# Acids Beside Aromatics: Reading a Mixed Protein Surface

How does an antibody hold a surface that is both greasy and negatively charged? Aromatic side chains want flat, nonpolar company, while the acids beside them want positive charge or hydrogen bonds. A side chain that suits one may offend the other.

The target is a cysteine-rich CPCC protein from bacteria. All structures and all effects on binding described here come from computer prediction; nothing was measured at the bench.

Target sequence: MFYPCPCCGYLTRIEEEHGTYGICPVCYWEDDELQYREPDLPGGANDESLNEARVHFKKCGACAPMFVNDVRKPLPDEIPINNKK

Starting antibody, heavy-chain and light-chain variable domains: VH: DVQLQESGPSLVKPSQTLSLTCSVTGDSISNSGWSWIRKFPGNRLEYMGYVRLFGHTKYNPSLKSRISITRDTSKNQYYLDLNSVTTEDTATYYCANRSLKYWGQGTLVTVSA VL: DIVLTQSPATLSVTPGNSVSLSCRASQSVSLYVHWYQQKSHESPRLLIKYTKKSLSGIPSRFSGSGSGTDFTLSINSVETEDFGMYFCQQVRNSILTFGGGTKLEIK

Predicted complex (target, then binder):
């Protein structure tokens, strides 16, 4: 059972609980509990806030531009069934 | 539960490289960060750095030219190399996960001529 | 770099009394402070994360408070097993720094 990354929305997380410091291989978002609960909060485990990281992901494919060449496309089973909306 | 165990030499000569291994059981090291911390005589703790997904690292600036943290996901291990050691590097070395919830037992490394 | 200053360096207390341990950051760390206990010959034990969130299994006599630059660990009715070192840690940036520690010892 995989759970969605709060930055990119792909099913890359193995634990439902947030705050594990797991890193999403699709967007490189690090799972910081406070940044998850307060999406405008910068300067936690991630320099960008969650909302800033979401904008970066839509624009360049990673939570921050510096990671664009490190991340990968989602695997087929990481794509939510309803991702066609 | 995640368990961590440090291994490596207990005595290193000045100017040599201190090399330690952390073996991790109970979780895969692939998708998160893994840390090295040391405790000096006198009880001061120093966060040395971590390695994470894709081999990205972050190092304490006080160590930046001397430290290397690497990993081997096939062995579920990660490593510390500290170059050009001096007696001031004598400490108990701990491995720990990124959140510092899970720690190894620590290994004392003495740097002595 | 963010510097954490813990005070006092040593705190002597009679079991049953309550104590407060101070941690002051050189710049704001918001709520990004953790607290650890380390007893002799043991690894550090995470007590409190993000200023006030206790981990499972931590006795309720431990609590944390503060924000920004000024943080406190409180121990109500100290027990003999509580003696040891206490460290604060900032986790706001990726190089996590520790305070110098407070030694809690029997009076």
């Amino acid at each position: 059972m995989f759970y969605p990354c709060p930055c990119c929305g792909y099913l890359t997380r193995i634990e439902e609980e947030h705050g594990t410091y797991g890193i999403c291989p699709v967007c490189y978002w690090e799972d910081d509990e406070l940044q998850y609960r307060e999406p405008d909060l910068p300067g936690g485990a991630n320099d960008e806030s969650l909302n800033e990281a979401r904008v970066h992901f839509k624009k360049c494919g990673a939570c921050a531009p510096m990671f664009v060449n490190d991340v990968r496309k989602p695997l087929p089973d990481e794509i939510p069934i309803n991702n066609k909306k | 539960d995640v368990q961590l165990q440090e291994s490596g030499p207990s005595l290193v000569k000045p100017s040599q490289t201190l090399s330690l291994t952390c073996s991790v059981t109970g979780d895969s090291i692939s998708n998160s960060g893994w840390s090295w911390i040391r405790k000096f005589p006198g009880n001061r703790l120093e966060y040395m750095g971590y390695v994470r997904l894709f081999g990205h690292t972050k190092y304490n600036p006080s160590l930046k030219s001397r430290i290397s943290i690497t990993r081997d996901t096939s062995k579920n291990q990660y490593y510390l190399d500290l170059n050009s050691v001096t007696t001031e590097d004598t400490a108990t070395y701990y491995c720990a996960n990124r959140s510092l919830k899970y720690w190894g037992q620590g290994t004392l490394v003495t740097v002595s001529a | 770099d963010i510097v954490l200053t813990q005070s006092p360096a040593t705190l002597s207390v009679t079991p049953g009394n309550s104590v407060s341990l101070s941690c002051r950051a050189s710049q704001s760390v918001s709520l990004y402070v953790h607290w650890y206990q380390q007893k002799s010959h043991e690894s550090p034990r995470l007590l409190i994360k993000y200023t006030k969130k206790s981990l499972s299994g931590i006795p309720s006599r431990f609590s944390g408070s503060g924000s920004g630059t000024d943080f406190t660990l409180s121990i109500n009715s100290v027990e003999t097993e509580d003696f040891g070192m206490y460290f604060c840690q900032q986790v706001r940036n990726s190089i996590l720094t520790f305070g110098g520690g407070t030694k809690l010892e029997i009076k």

Residues are numbered sequentially along each chain. The site includes the target's acids E17, E30, E33, D47 and D70, its nonpolar Y21, I23, Y28 and F67, and a flexible G43-G44 loop. The starting antibody has no confidently predicted placement on it. Each mutant below is built on the incumbent, the best design so far.

## 1. Heavy-chain N31R and S32A, light-chain S94G

What do two swaps in CDR-H1 and one in CDR-L3 do together? Predicted affinity rises by a large margin, and this mutant becomes the incumbent. The model now places the antibody with confidence. Heavy-chain R31 hydrogen-bonds to the target's T12 and I23 and lies against P25, although it also sits near R72, a like charge. Heavy-chain A32 and light-chain G94 make only light contact, with Y21 and G44. With no earlier placement to compare, the contacts can't say which swap matters.

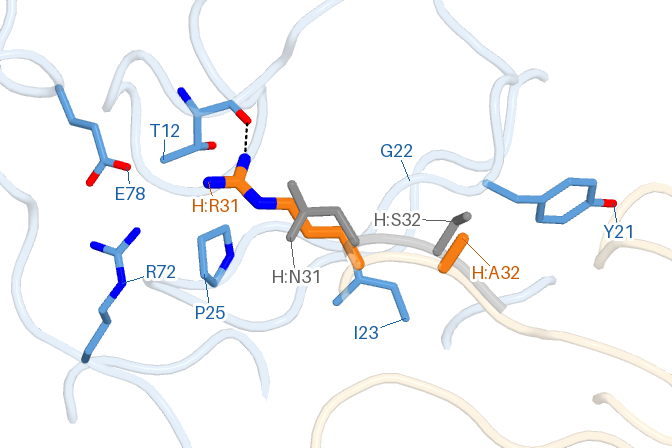
Heavy-chain N31R and S32A (old side chains gray, new ones orange) near target residues T12, Y21, I23, P25 and R72 (blue). The close-ups each come from a single predicted structure, whose polar contacts are dashed; some don't hold up in repeat predictions, and the text doesn't count them.

## 2. Heavy-chain L53P, light-chain Y32D

Can a CDR-H2 swap to proline and a CDR-L1 swap to an acid improve the pair of chains? The combination is computed to be favorable, a plain gain, and is carried forward. Heavy-chain P53 keeps L53's contact with I23 and its backbone hydrogen bond to Y28. Light-chain Y32 had touched the target's D32, L34, L41 and G44; its replacement has no lasting contact. The whole pose shifts: R31 loses its listed contacts, while heavy-chain Y50 reaches E30 and K58 hydrogen-bonds to the backbone of G44. The gain may come from this new placement, but neither swap can be credited alone.

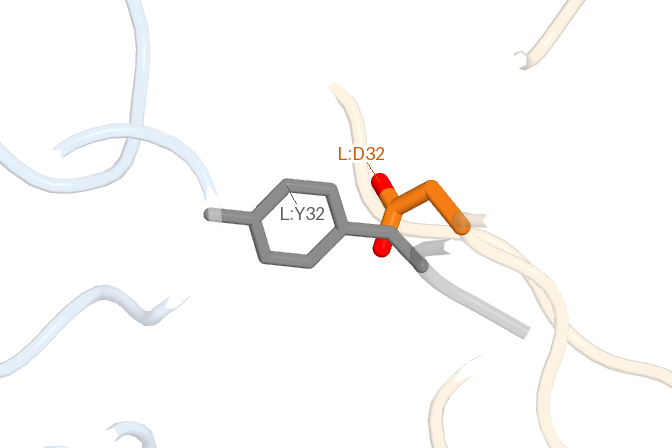
Light-chain Y32D, with the old binder laid onto the new pose; no target residue is close enough to be drawn.

## 3. Heavy-chain F54G, light-chain K53E and N93S

What if CDR-H2 loses an aromatic ring while the light chain reverses a charge and trims a side chain? Predicted affinity falls, and the incumbent stays. Light-chain K53 had formed a salt bridge with E33; E53 puts negative beside negative, a likely part of the cost. Heavy-chain G54 also gives up most of F54's contact with D70, and light-chain K49 loses its salt bridge with E17. S93 still grazes G43.

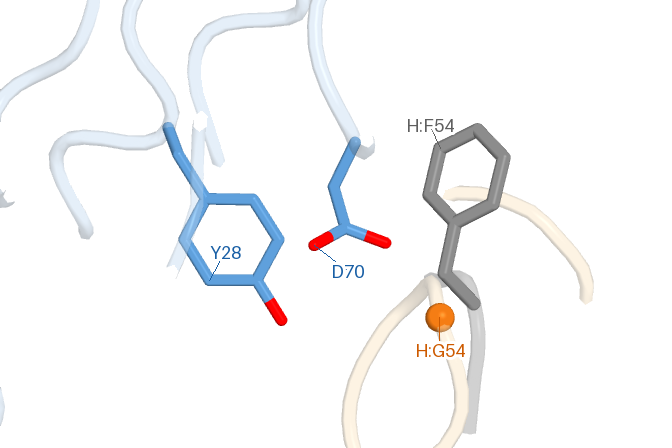
Heavy-chain F54G beside target residues Y28 and D70.

## 4. Heavy-chain H56L, light-chain N93S

Could a greasier side chain at heavy-chain position 56 serve better, with N93S alongside? The pair is computed to be strongly unfavorable, so the incumbent holds. In CDR-H2, H56 rests against Y28 and F67 and hydrogen-bonds to D70. L56 keeps only F67. A leucine side chain cannot hydrogen-bond, which probably hurts beside an acid. Light-chain S93 also loses N93's slight contact with G43 and G44.

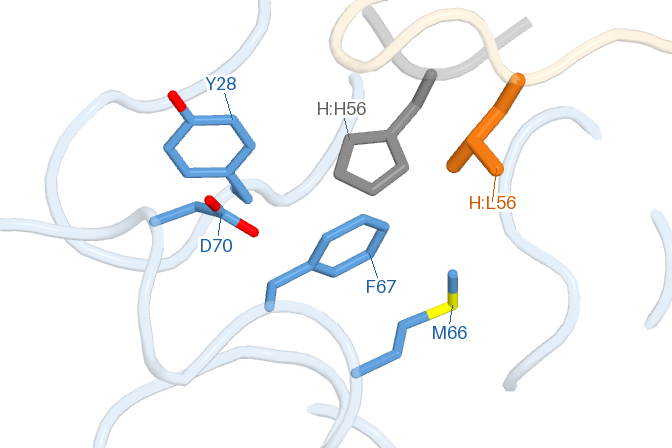
Heavy-chain H56L beside target residues Y28, F67 and D70.

## 5. Heavy-chain R98H and S99T

How much does the exact side chain matter at two neighboring CDR-H3 positions? A great deal, by this prediction: affinity drops sharply and the mutant is set aside. Both R98 and H98 lie against Y21, but R98's salt bridge with E30 becomes a hydrogen bond. Histidine is often uncharged near neutral pH, so a weaker answer to that acid is a reasonable inference. T99 makes the same slight contacts with T20 and Y21 as S99 did.

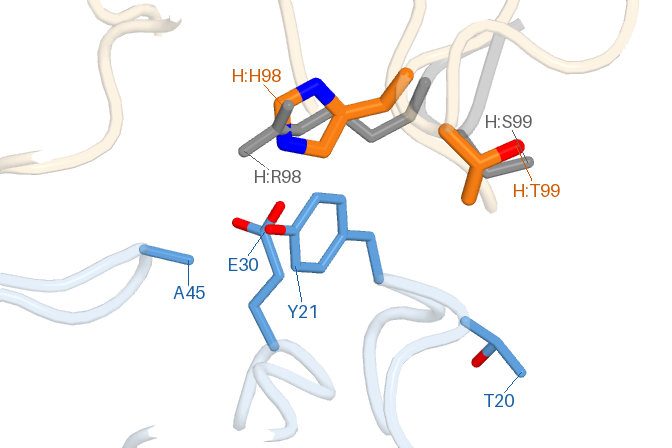
Heavy-chain R98H and S99T near target residues T20, Y21 and E30.

## 6. Heavy-chain G33M, light-chain Y50D

Does filling space in CDR-H1 pay off when CDR-L2 gains an acid? No: the mutant is predicted to bind less well, and the incumbent remains. M33 gains contact with Y21, G22, I23 and E30, where G33 had only grazed I23. Light-chain Y50, though, had rested against E33, and D50 now faces both E17 and E33. Repulsion between these acids may outweigh the added contact.

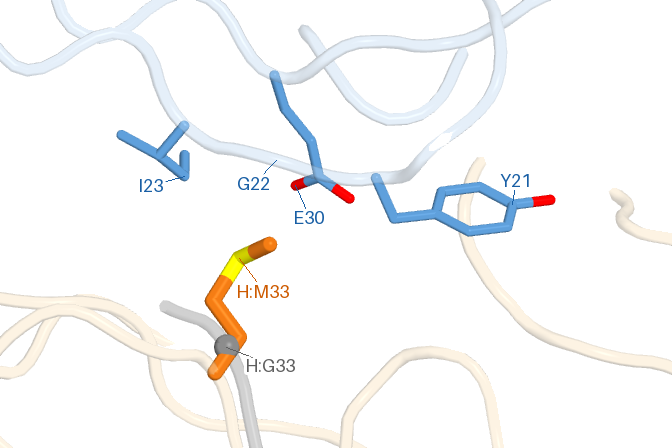
Heavy-chain G33M near target residues Y21, G22, I23 and E30.

## 7. Heavy-chain F54R and S99L

Would a positive charge near D70 and a larger side chain near Y21 strengthen the heavy chain's grip? Predicted affinity falls steeply instead, leaving the incumbent in place. On paper the contacts look richer: R54 touches Y28 and D70 and hydrogen-bonds to D70's backbone, while L99 lies against T20 and Y21. One loss stands out, P53's backbone hydrogen bond to Y28. The contacts don't fully explain so large a drop.

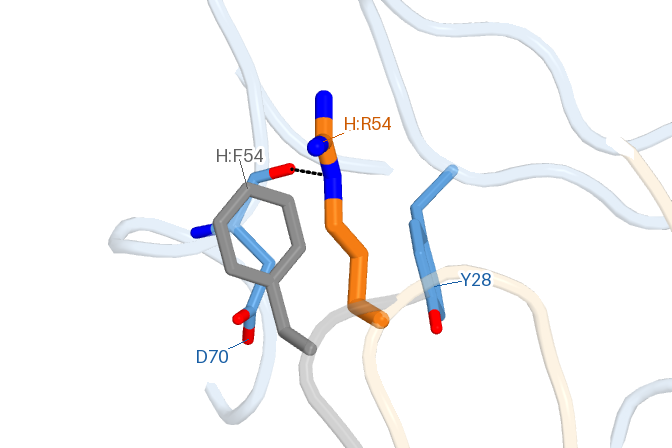
Heavy-chain F54R near target residues Y28 and D70.

## 8. Heavy-chain P53F, light-chain N93H

Can an aromatic ring replace P53, with H93 in the light chain? This is another large predicted loss, and the incumbent survives. F53 reaches I23, Y28 and F67, but the backbone hydrogen bond to Y28 disappears. Heavy-chain Y50 also loses E30, and light-chain H93 has no lasting contact. The bulkier ring may disturb its neighbors more than its new nonpolar contacts repay.

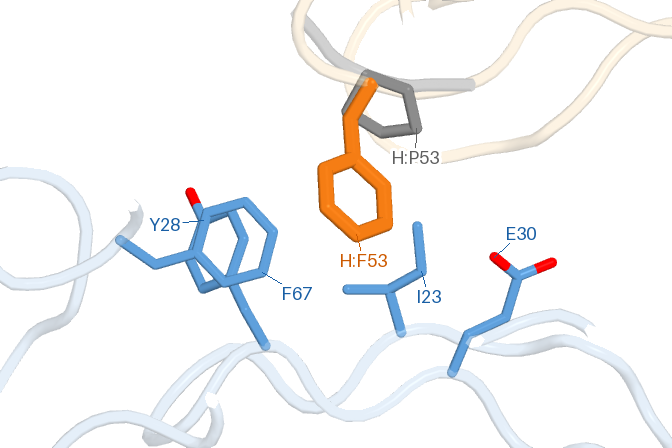
Heavy-chain P53F near target residues I23, Y28, E30 and F67, with the old binder laid onto the new pose.

## 9. Heavy-chain R52K, light-chain L96F

What happens when one positive residue replaces another in CDR-H2 and CDR-L3 gains an aromatic? The mutant is computed to be favorable, plainly better, and becomes the incumbent. K52 keeps every listed contact of R52: I23, Y28 and the salt bridge with E30. Light-chain L96 had no lasting contact, whereas F96 lies against Y21. Aromatic contact there is a plausible source of the gain, though the swaps were not separated.

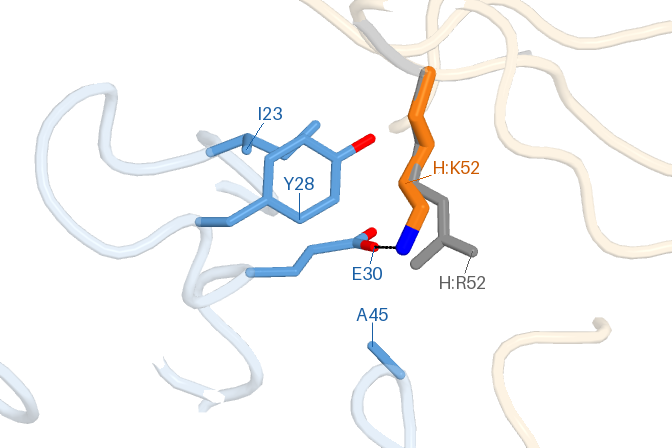
Heavy-chain R52K near target residues I23, Y28 and E30.

## 10. Heavy-chain H56R, light-chain G94R

Do two more positive charges help on a surface this acidic? Predicted affinity falls, so neither swap is kept. Each arginine finds an acid: heavy-chain R56 pairs with D70, and light-chain R94 with D47. But G94's backbone hydrogen bond with G44 is gone, and heavy-chain K58 loses its hydrogen bonds to the backbones of G44 and A45. The new charges may not repay those losses around the loop.

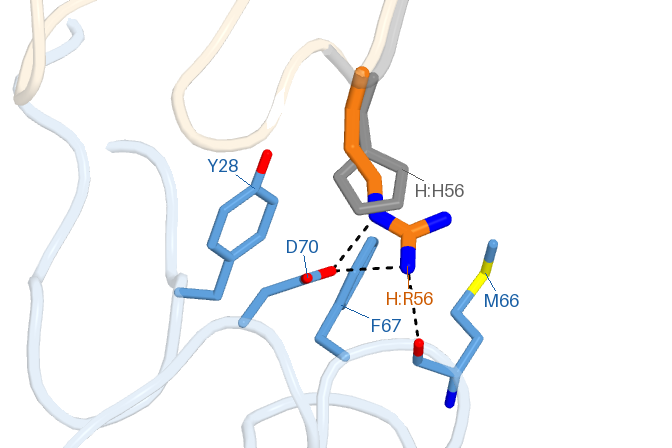
Heavy-chain H56R near target residues Y28, M66, F67 and D70.

## 11. Heavy-chain F54P, light-chain Y50D

How does Y50D fare with a different partner, F54P? Again the result is computed to be unfavorable, and the incumbent stands. P54 still touches D70. Light-chain D50 still touches E33, but now as acid against acid, a likely penalty. Elsewhere, heavy-chain Y50 loses E30 and P53 loses I23, while R98 and S99 pick up contacts with E30 and Y21.

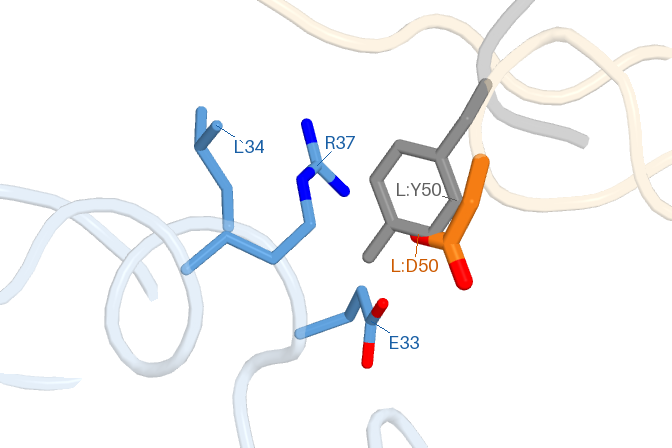
Light-chain Y50D near target residues E33, L34 and R37.

## 12. Heavy-chain Y50H and H56L, light-chain R92H

What if two CDR-H2 contact residues change along with R92 in CDR-L3? The predicted loss is large, and the mutant is dropped. Y50's contacts with E30 and H56's with Y28, F67 and D70 all vanish as the pose shifts. K58 also loses its hydrogen bonds to G44 and A45. R92 had no lasting contact before, nor does H92. Losing so many polar contacts probably contributes, but three swaps came together.

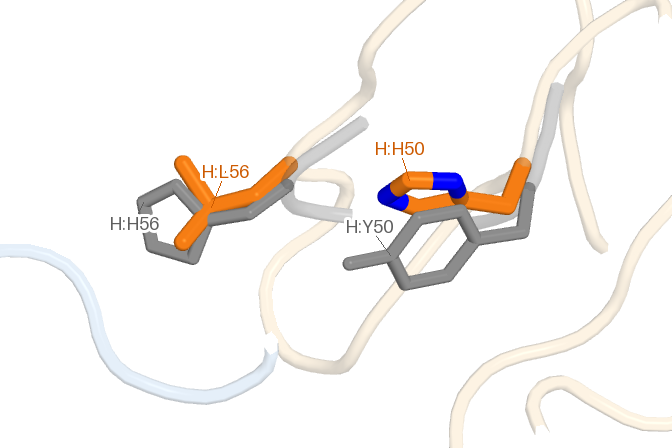
Heavy-chain H56L and Y50H, with the old binder laid onto the new pose; no target residue is close enough to be drawn.

## 13. Heavy-chain Y50H and F54I

Does Y50H do better when H56 stays and F54I joins it? Predicted affinity still falls far, and the incumbent is unchanged. I54 keeps F54's contact with D70, but H50 loses Y50's contacts with E30, and K58 again lets go of G44 and A45. The lost hydrogen bonds to E30 and the loop suggest a reason, though F54I cannot be cleared.

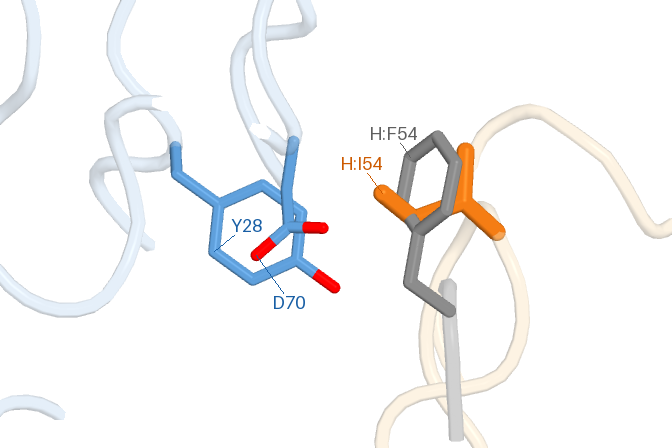
Heavy-chain F54I beside target residues Y28 and D70.

## 14. Heavy-chain K52N, light-chain G94L

Can a neutral polar residue stand in for K52 while G94 becomes L94? The pair is computed to be strongly unfavorable, and the model no longer places the antibody with confidence. The incumbent had K52 paired with E30 and G94's backbone bonded to G44. N52 carries no charge to pair with E30, a probable weakness, but without a reliable pose the two swaps' shares stay unknown.

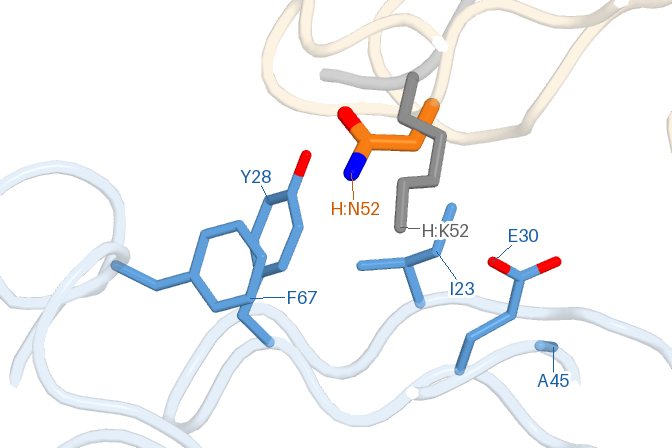
Heavy-chain K52N, laid onto the earlier design's pose, near target residues I23, Y28 and E30.

## 15. Heavy-chain K52R and R98D, light-chain N93T

What if R52 returns while CDR-H3 gains an acid and CDR-L3 takes T93? Predicted affinity falls far, and the incumbent stays. R52 makes the same listed contacts as K52. D98 still lies against Y21 but faces E30 with a like charge, a likely large cost. T93 also loses N93's backbone hydrogen bond with G43.

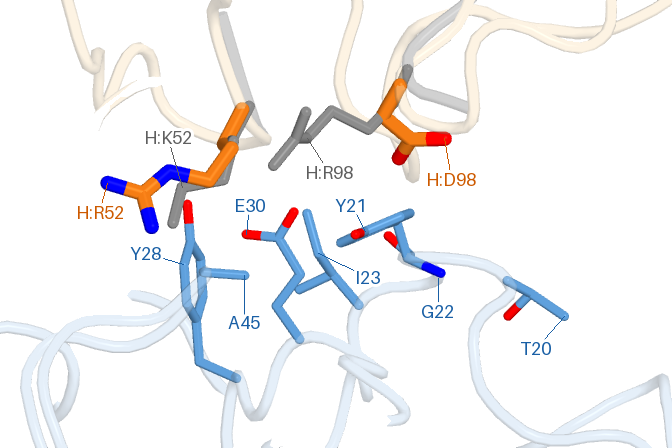
Heavy-chain K52R and R98D near target residues Y21, I23, Y28 and E30.

## The best design

The best prediction overall is the mutant from trial 9, computed to be far better than the start. It carries heavy-chain N31R, S32A, R52K and L53P with light-chain Y32D, S94G and L96F.

Best design, heavy-chain and light-chain variable domains: VH: DVQLQESGPSLVKPSQTLSLTCSVTGDSISRAGWSWIRKFPGNRLEYMGYVKPFGHTKYNPSLKSRISITRDTSKNQYYLDLNSVTTEDTATYYCANRSLKYWGQGTLVTVSA VL: DIVLTQSPATLSVTPGNSVSLSCRASQSVSLDVHWYQQKSHESPRLLIKYTKKSLSGIPSRFSGSGSGTDFTLSINSVETEDFGMYFCQQVRNGIFTFGGGTKLEIK

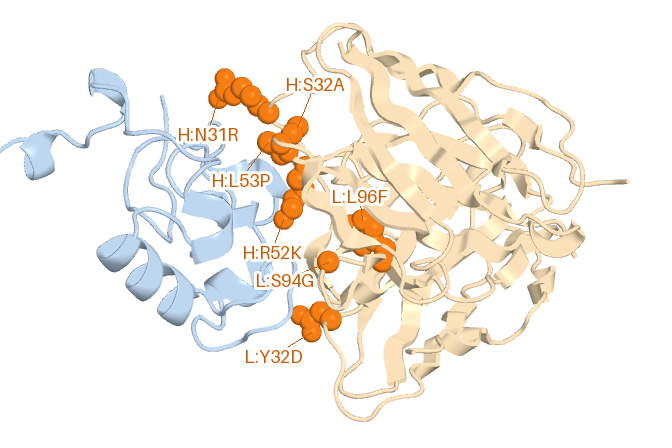
The whole complex, with the target pale blue, the binder pale orange, and side chains that differ from the start shown as orange spheres.

## What this target wants from a binder

The predictions favor positive charge around E30: K or R at heavy-chain 52 and R at 98. Replacements that weaken or reverse that charge appear only in mutants that lose badly, though always with other swaps. Heavy-chain Y50 also serves E30, and both mutants with H50 fare far worse.

Next to D70, Y28 and F67, the predictions favor H56, which offers both a ring and a hydrogen bond; L56 and R56 appear only in losing combinations. P53 suits I23 and Y28 better than F53 seems to. F54 is kept, but none of its four replacements was tested alone.

On the light chain, K49 and K53 pair with E17 and E33, while Y50 rests against E33. Acids at 50 or 53 are best avoided. An acid is not barred everywhere: in the best design, light-chain D32 pairs with the target's R37. F96 offers an aromatic surface to Y21.

Around G43 and G44, the predictions favor light-chain N93 and G94, whose backbones hydrogen-bond to the loop, and heavy-chain K58, which also pairs with D47. Extra bulk or charge at 94 accompanies losses. The broad lesson is to match each acid with positive charge or a hydrogen bond, and to add nonpolar contact only where it leaves those pairings intact.